# A nanobody against ZapA: reading the interface

The surface this nanobody covers is a helical face and the neighbouring strands of ZapA, a cell division protein from Tellurirhabdus. The structures described here, and every gain, loss or tie, are computed rather than measured.

Target sequence: MGEPLSITIRIAGREYPVRVPAEEEFYLREAARIVNERMKIHRENGWHEDHSILSLVALESVVARLKGEDYANELQKMVAERLTRVDRLVSPVLPH

Starting nanobody: EVQLVESGGGLVQAGGSLRLSCVASGITISNDAMAWYRQPPGNERDWVATIYSGGTKYADSVKGRFTVSRDNAKNTLYLQMNSLEPEDTATYYCWDYDHEIWGQGTLVTVSS

Predicted structure:
């Protein structure tokens, strides 16, 4: 429903004007900050070529997403097990 | 010179409140996306809250207790912290996404 916003995202010193829904602005800005931070770390670790550095950041970002998905799946499983346990404890006392 | 300077930190008892300020100089922050981060002792810097043109967003651990705002006339970003807990003890930093600068930090200590 909200109007798209015009914002400028900077990655590796290059500016990218984009139009995005308002609810997306936070994620784009935080992602750009993280990408730039990770690129700085790789430069300090001896990497010099921007394409290689961006490739490393892209790879580590996908790895982090995959691990985050695994963690989220394990949390959902744990919550489901606890809700089933609570349901067993309260069901015999419910009035009909 | 371009800088962000945080203030308002200190020692407060659990359940108390503090308001942090982040004063910008050398830049105007009125249209910038801005954030608060915090670094607990011995830990990594964690995201707390962001204010941007589309609104505000909060980390789950502070939602309902912390409020980010700004006063454009004073070129200042604020963080109102209520119902403080010992786990909120950290050095608090402001960040400007548009100018890509950090403040120097202000220490908040919450005693039980």
């Amino acid at each position: 429903m909200g109007e798209p916003l015009s914002i400028t995202i900077r990655i590796a010193g290059r500016e990218y004007p984009v139009r995005v829904p308002a609810e997306e602005e936070f994620y784009l800005r935080e992602a750009a900050r993280i990408v730039n931070e990770r690129m700085k770390i790789h430069r300090e670790n001896g990497w010099h070529e921007d394409h290689s550095i961006l490739s490393l950041v892209a790879l580590e970002s996908v790895v982090a997403r995959l691990k985050g998905e695994d963690y989220a799946n394990e949390l959902q499983k744990m919550v489901a097990e606890r809700l089933t346990r609570v349901d067993r404890l309260v069901s015999p006392v419910l009035p009909h | 010179e371009v800088q962000l300077v945080e203030s308002g930190g200190g020692l407060v008892q659990a359940g108390g409140s503090l308001r942090l300020s982040c004063v910008a100089s050398g830049i105007t922050i009125s249209n910038d996306a801005m954030a608060w981060y915090r670094q607990p002792p011995g830990n990594e810097r964690d995201w707390v809250a962001t204010i941007y043109s589309g609104g505000t967003k909060y980390a789950d651990s502070v939602k309902g207790r912390f409020t980010v705002s700004r006063d454009n006339a004073k070129n200042t970003l604020y963080l109102q912290m209520n119902s403080l807990e010992p786990e909120d003890t950290a050095t608090y930093y402001c960040w400007d996404y548009d100018h890509e600068i950090w403040g120097q930090g202000t220490l908040v200590t919450v005693s039980s």

Numbering runs sequentially along each chain, not by an antibody scheme. Each round mutates the running best and is compared with it. Mutated residues always belong to the nanobody, and the partners they contact belong to ZapA.

## The three loops along the helix

Problem: In CDR1, does leucine in place of Ala33 help or hurt?

Solution: It hurts predicted binding, so alanine stays. Ala33 rests against ZapA's Arg29, whereas the leucine variant cannot be placed reliably on the target. The space probably suits only a small side chain.

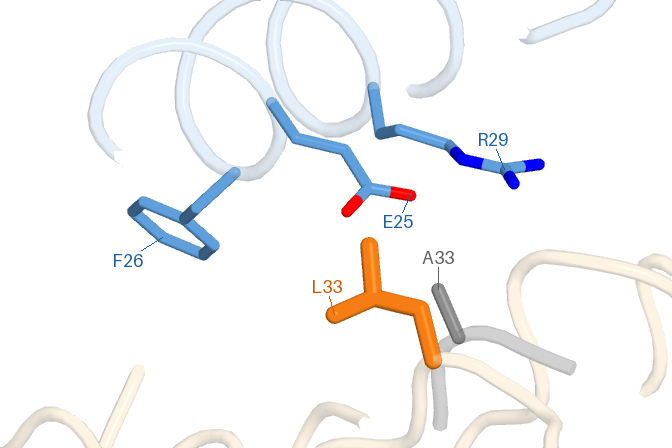
Leucine in place of Ala33 near ZapA's Glu25, Phe26 and Arg29, with the old side chain gray, the new one orange and target residues blue. The close-ups each come from a single predicted structure, whose polar contacts are dashed; the text goes by what most predictions agree on, which may be fewer bonds.

Problem: What's the verdict on asparagine in place of Tyr97, in CDR3?

Solution: Unfavourable, with much weaker predicted binding. Tyr97 lies against ZapA's Arg29 and Arg33 and hydrogen-bonds to Glu30. Asparagine yields no dependable model of the complex, plausibly because it lacks both the ring's surface and the hydroxyl's reach. Tyrosine stays.

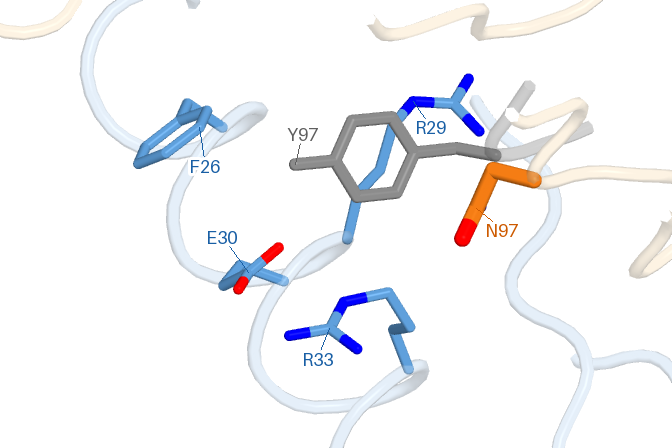
Asparagine in place of Tyr97, with ZapA's Arg29, Glu30 and Arg33.

Problem: Does the variant with leucine in place of Tyr52, in CDR2, hold on more tightly?

Solution: Seemingly yes, by prediction, and it becomes the running best. Both side chains touch ZapA's Glu25 and Phe26, so local contacts do not explain the gain. Elsewhere, the backbone of the nanobody's Asp98 gains a hydrogen bond to Arg10, perhaps reflecting a small shift in seating.

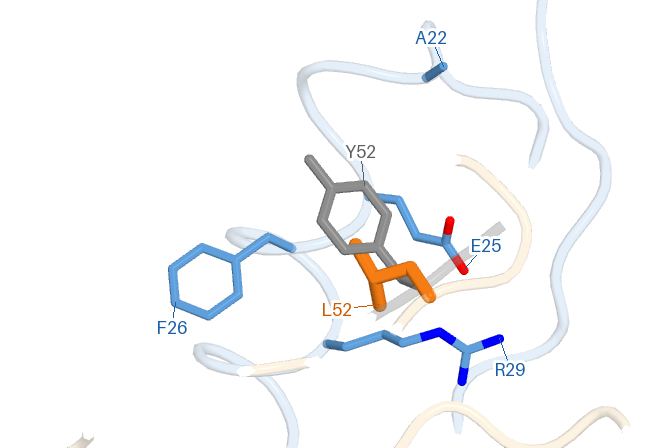
Leucine in place of Tyr52, with ZapA's Glu25, Phe26 and Arg29.

Problem: Do lysine in place of Thr50 (CDR2), tryptophan in place of Tyr97 and glutamine in place of Asp98 (both CDR3) help or hurt?

Solution: They hurt in the model and are dropped. Lys50 still meets ZapA's Phe26, though the nanobody's Lys57 leaves it. Trp97 packs against Arg29 and bonds to its backbone, but gives up Glu30 and Arg33. Uncharged Gln98 loses the Arg29 salt bridge and the Arg10 bond. New CDR2 hydrogen bonds apparently cannot compensate, and no single mutation can be blamed.

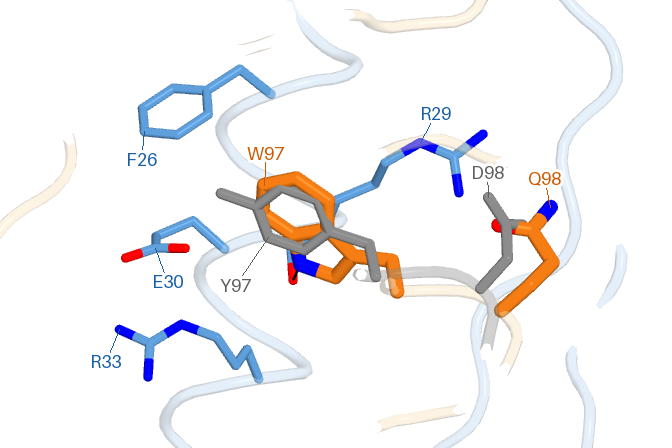
Tryptophan in place of Tyr97 and glutamine in place of Asp98, with ZapA's Arg29, Glu30 and Arg33.

## CDR3 and CDR2 at the edges of the patch

Problem: What's the verdict on glutamate in place of Asp98?

Solution: Neutral. Predicted binding is about unchanged, and aspartate stays. The longer acid keeps the salt bridge with ZapA's Arg29 and the backbone bond to Arg10, so either length seems to serve.

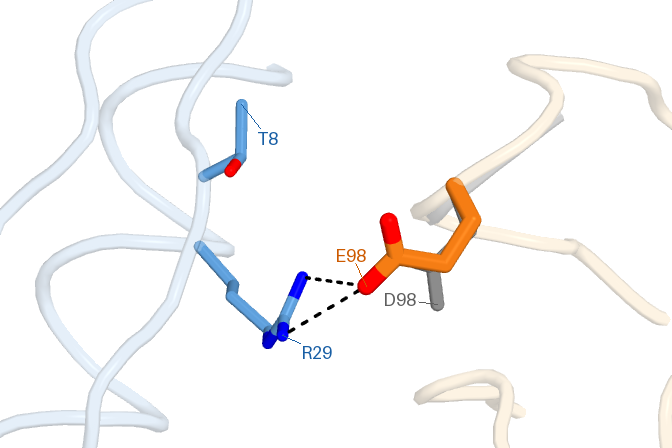
Glutamate in place of Asp98, with ZapA's Thr8 and Arg29.

Problem: With tyrosine in place of each of Thr50, Lys57 (both CDR2) and Glu100 (CDR3), does the nanobody hold on more tightly?

Solution: Seemingly not; its modelled grip loosens, and none is kept. Tyr50 preserves contact with ZapA's Phe26, but Tyr57 abandons that ring and only grazes Ala22. Tyr100 retains glutamate's hydrogen bond to Asn36, packs against Asn36 and Arg10, and bonds to the Arg10 backbone. Losses around Phe26 may outweigh these additions, but the effects cannot be separated.

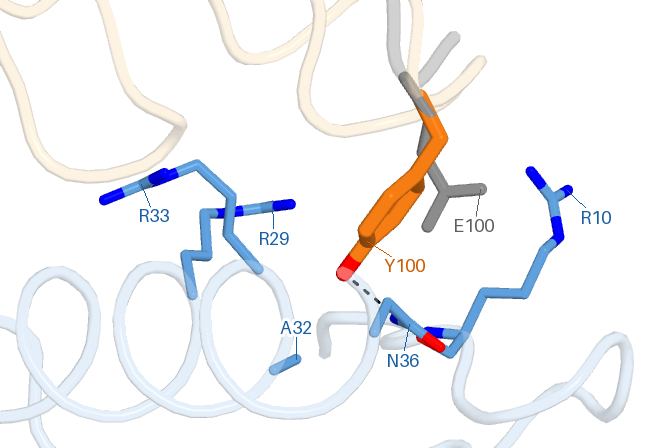
Tyrosine in place of Glu100, with ZapA's Arg10, Arg33 and Asn36.

Problem: Does glycine in place of Leu52 help or hurt?

Solution: Neither, as computed, so leucine stays. Glycine gives up packing against ZapA's Phe26 and scarcely reaches Glu25. However, the backbones of the nanobody's Ser53 and Gly54 now hydrogen-bond to Glu25. A more flexible loop may be trading packing for polar contacts.

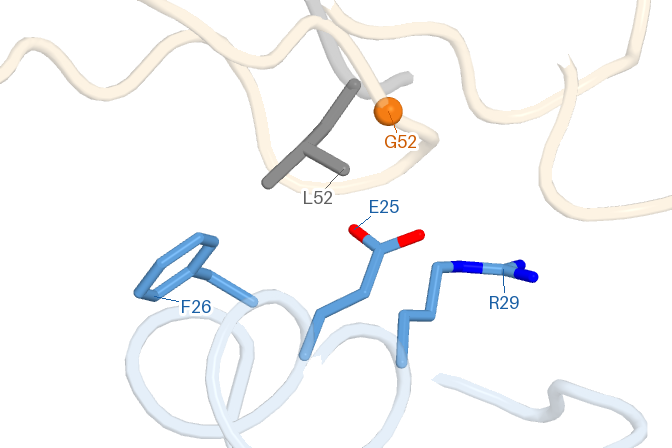
Glycine in place of Leu52, with ZapA's Glu25, Phe26 and Arg29.

Problem: What's the verdict on serine in place of Tyr97?

Solution: Unfavourable, with weaker predicted binding, and tyrosine stays. Serine hydrogen-bonds to ZapA's Arg29 but loses the Glu30 bond and the packing against Arg29 and Arg33. A hydroxyl without the ring seems insufficient.

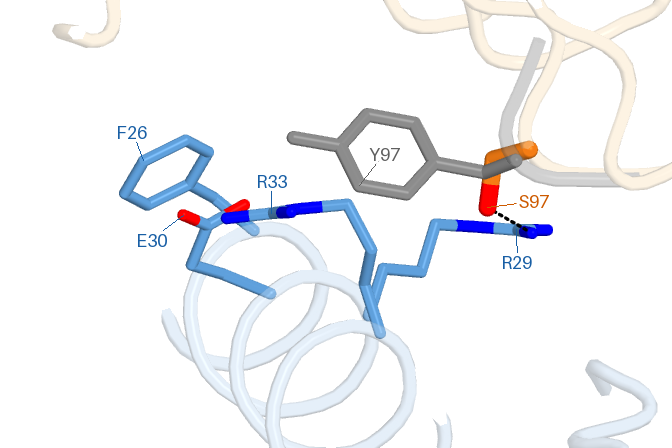
Serine in place of Tyr97, with ZapA's Arg29, Glu30 and Arg33.

## The loops around Glu25 and Phe26

Problem: Does the variant with proline in place of Ala33, isoleucine in place of Leu52 and glycine in place of Ser53 hold on more tightly?

Solution: Seemingly not; its predicted grip loosens, and it is set aside. Pro33 still touches ZapA's Arg29, Ile52 still meets Glu25 and Phe26, and position 53 remains marginal. The nanobody's Asp98 loses its backbone bond to Arg10. These modest differences leave the cause unclear.

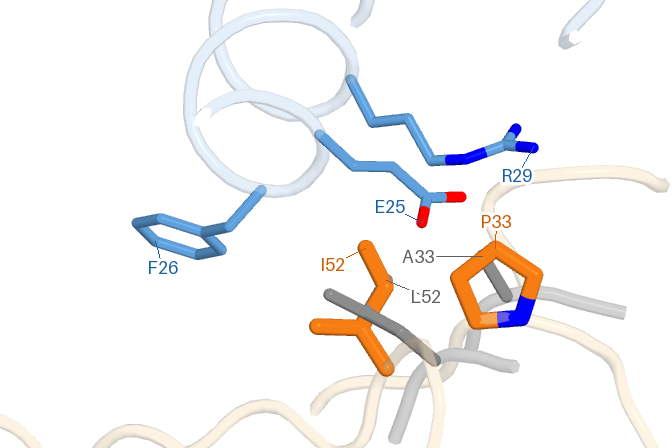
Isoleucine in place of Leu52 and proline in place of Ala33, with ZapA's Glu25, Phe26 and Arg29.

Problem: In CDR2, does threonine in place of Ser53 help or hurt?

Solution: It helps predicted binding and joins the running best. Serine only brushes ZapA's Leu5 and Glu25. Threonine packs against Leu5, hydrogen-bonds to Glu25 and Arg29, and adds a backbone bond to Glu25, as does the neighbouring Gly54. Its extra methyl group may settle the loop with the hydroxyl well aimed. The gain comes despite losing the Asp98 backbone bond to Arg10.

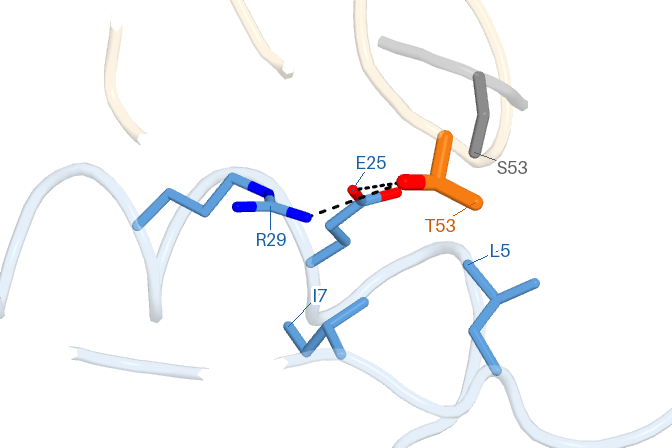
Threonine in place of Ser53, with ZapA's Leu5, Ile7, Glu25 and Arg29.

Problem: What's the verdict on valine in place of Leu52?

Solution: Unfavourable, with weaker computed binding, so leucine stays. Valine touches ZapA's Glu25 but misses Phe26. The nanobody also loses Thr53's side-chain bonds and Gly54's backbone bond, while regaining bonds from Lys57 to Tyr27 and from Asp98 to Arg10. Since glycine is tolerated in an earlier round, the likelier problem is branching near the backbone that disturbs the loop, rather than small size.

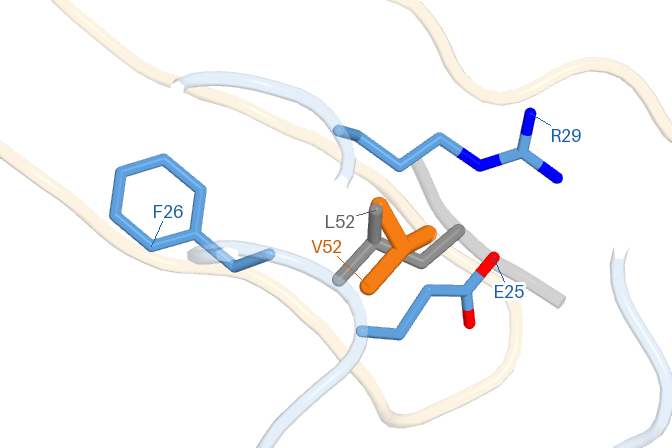
Valine in place of Leu52, with ZapA's Glu25, Phe26 and Arg29.

## Charged and aromatic contacts across the face

Problem: Does the variant with aspartate in place of Glu100 hold on more tightly?

Solution: Seemingly not; its modelled grip stays similar, and glutamate remains. Glu100 now packs against ZapA's Arg10, forms a salt bridge with it and hydrogen-bonds to Asn36. The shorter aspartate keeps only the salt bridge, suggesting that the other contacts add little.

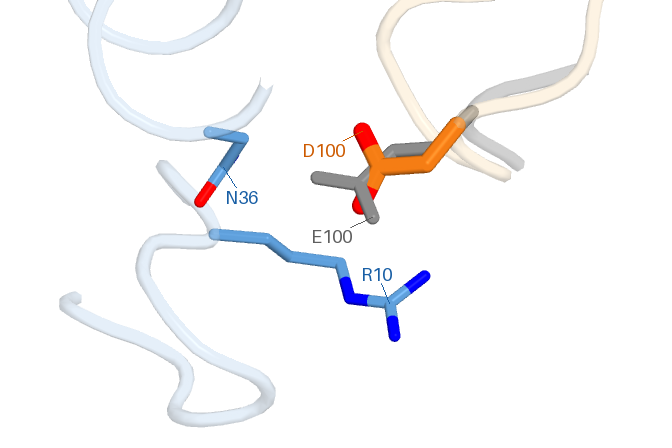
Aspartate in place of Glu100, with ZapA's Arg10 and Asn36.

Problem: Does lysine in place of Tyr97 help or hurt?

Solution: It hurts predicted binding badly and is dropped. Tyrosine lies against ZapA's Arg29, Glu30 and Arg33, bonding to Glu30, while the lysine variant finds no convincing placement. Lysine could in principle pair with Glu30, but it removes the ring and brings positive charge near two arginines.

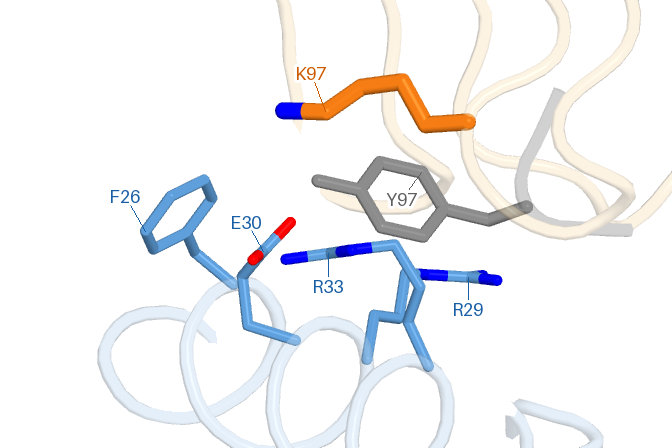
Lysine in place of Tyr97, with ZapA's Arg29, Glu30 and Arg33.

Problem: What's the verdict on asparagine in place of Thr53, tyrosine in place of Lys57 and leucine in place of Tyr97?

Solution: Unfavourable, with far weaker predicted binding, and none is kept. The original residues hold ZapA's Leu5, Glu25, Phe26, Arg29, Glu30 and Arg33, and without them no trustworthy complex emerges. Earlier rounds make the loss of Tyr97 a suspect, though this one cannot isolate it.

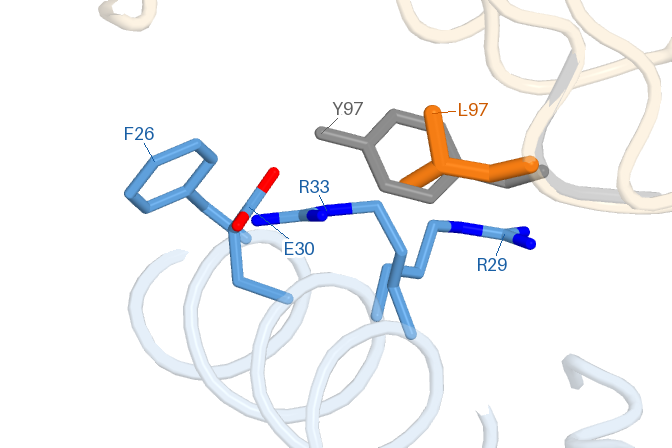
Leucine in place of Tyr97, with the variant laid onto the earlier design's pose near ZapA's Arg29, Glu30 and Arg33.

Problem: With phenylalanine in place of Trp95, tyrosine in place of Asp98 and aspartate in place of Glu100, all in CDR3, does the nanobody hold on more tightly?

Solution: Seemingly yes, in the prediction, and all three enter the running best. Phe95 maintains packing against ZapA's Arg33. Tyr98 exchanges the Arg29 salt bridge for packing against the strand residues Arg10 and Glu15, plus a hydrogen bond to Glu15. Asp100 leaves Arg10, rests against Asn36 and pairs with Lys40. The wider footprint may explain the gain. Asp100 alone is neutral, but the credit cannot otherwise be divided.

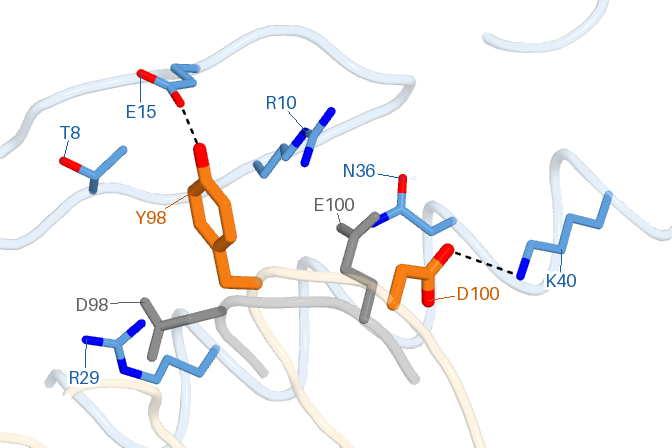
Tyrosine in place of Asp98 and aspartate in place of Glu100, with ZapA's Arg10, Glu15, Arg29, Asn36 and Lys40.

Problem: In CDR1, does lysine in place of Ser30 help or hurt?

Solution: Neither, by prediction, so serine stays. Neither residue makes lasting contact with ZapA. The nanobody's Thr53 gains packing against Ile7, without evident benefit.

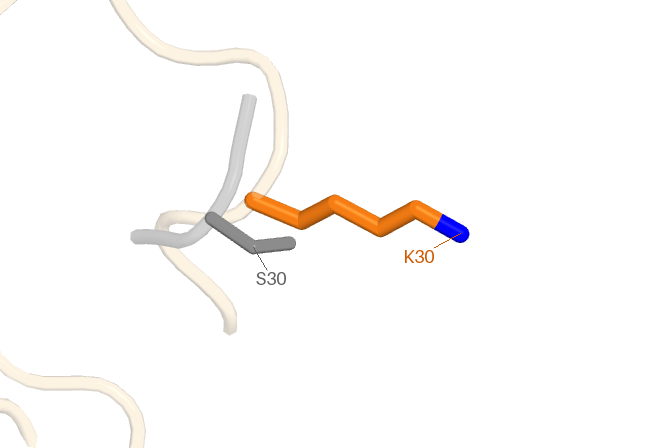
Lysine in place of Ser30, with no target residue close enough to be drawn.

Problem: What's the verdict on tyrosine in place of Leu52, tryptophan in place of Phe95 and aspartate in place of Tyr98?

Solution: Unfavourable, with much weaker predicted binding, and all are discarded. The outgoing residues touch ZapA's Glu25, Phe26, Arg33, Arg10 and Glu15, and the variant cannot be positioned with confidence. All three replacements occur in the starting design, which does form a modelled complex, so their effect may depend on the accompanying Thr53 and Asp100.

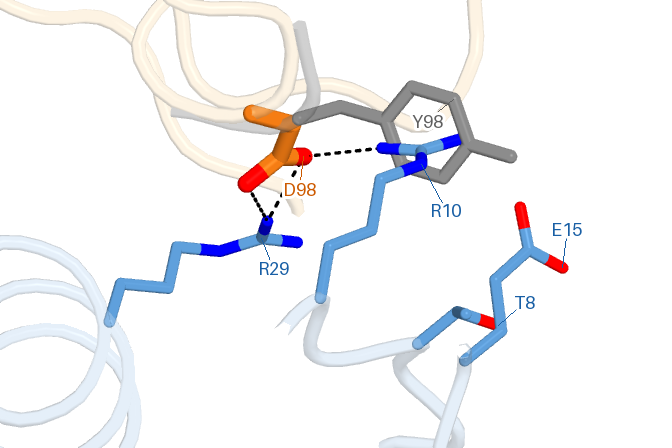
Aspartate in place of Tyr98, with ZapA's Arg10, Glu15 and Arg29.

## What this surface asks of a binder

The overall best carries Leu52, Thr53, Phe95, Tyr98 and Asp100. Its predicted binding is far better than the start's, with moderate confidence in the interface.

Its sequence: EVQLVESGGGLVQAGGSLRLSCVASGITISNDAMAWYRQPPGNERDWVATILTGGTKYADSVKGRFTVSRDNAKNTLYLQMNSLEPEDTATYYCFDYYHDIWGQGTLVTVSS

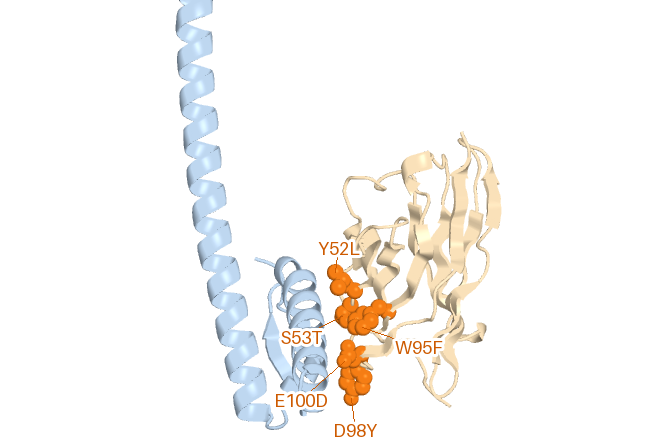
The whole final complex, with ZapA pale blue, the nanobody pale orange and side chains that differ from the start as orange spheres.

The predictions favor tyrosine at nanobody position 97, spanning ZapA's Arg29, Glu30 and Arg33 with a ring and a hydroxyl. Every variant replacing it fares worse. The framework's Tyr37 also bonds to Glu30 and Arg33, and Trp47 joins Thr50, Leu52 and Lys57 around ZapA's Phe26, although neither framework residue is tested.

In CDR2, the models favor leucine at 52 and threonine at 53, whose hydroxyl and backbone engage the Glu25 and Arg29 region. In CDR3, they favor a set: phenylalanine at 95 against Arg33, tyrosine at 98 reaching Arg10 and Glu15, and an acid at 100 near Lys40.

They argue against leucine's bulk at 33, valine at 52, and small polar or positive side chains at 97.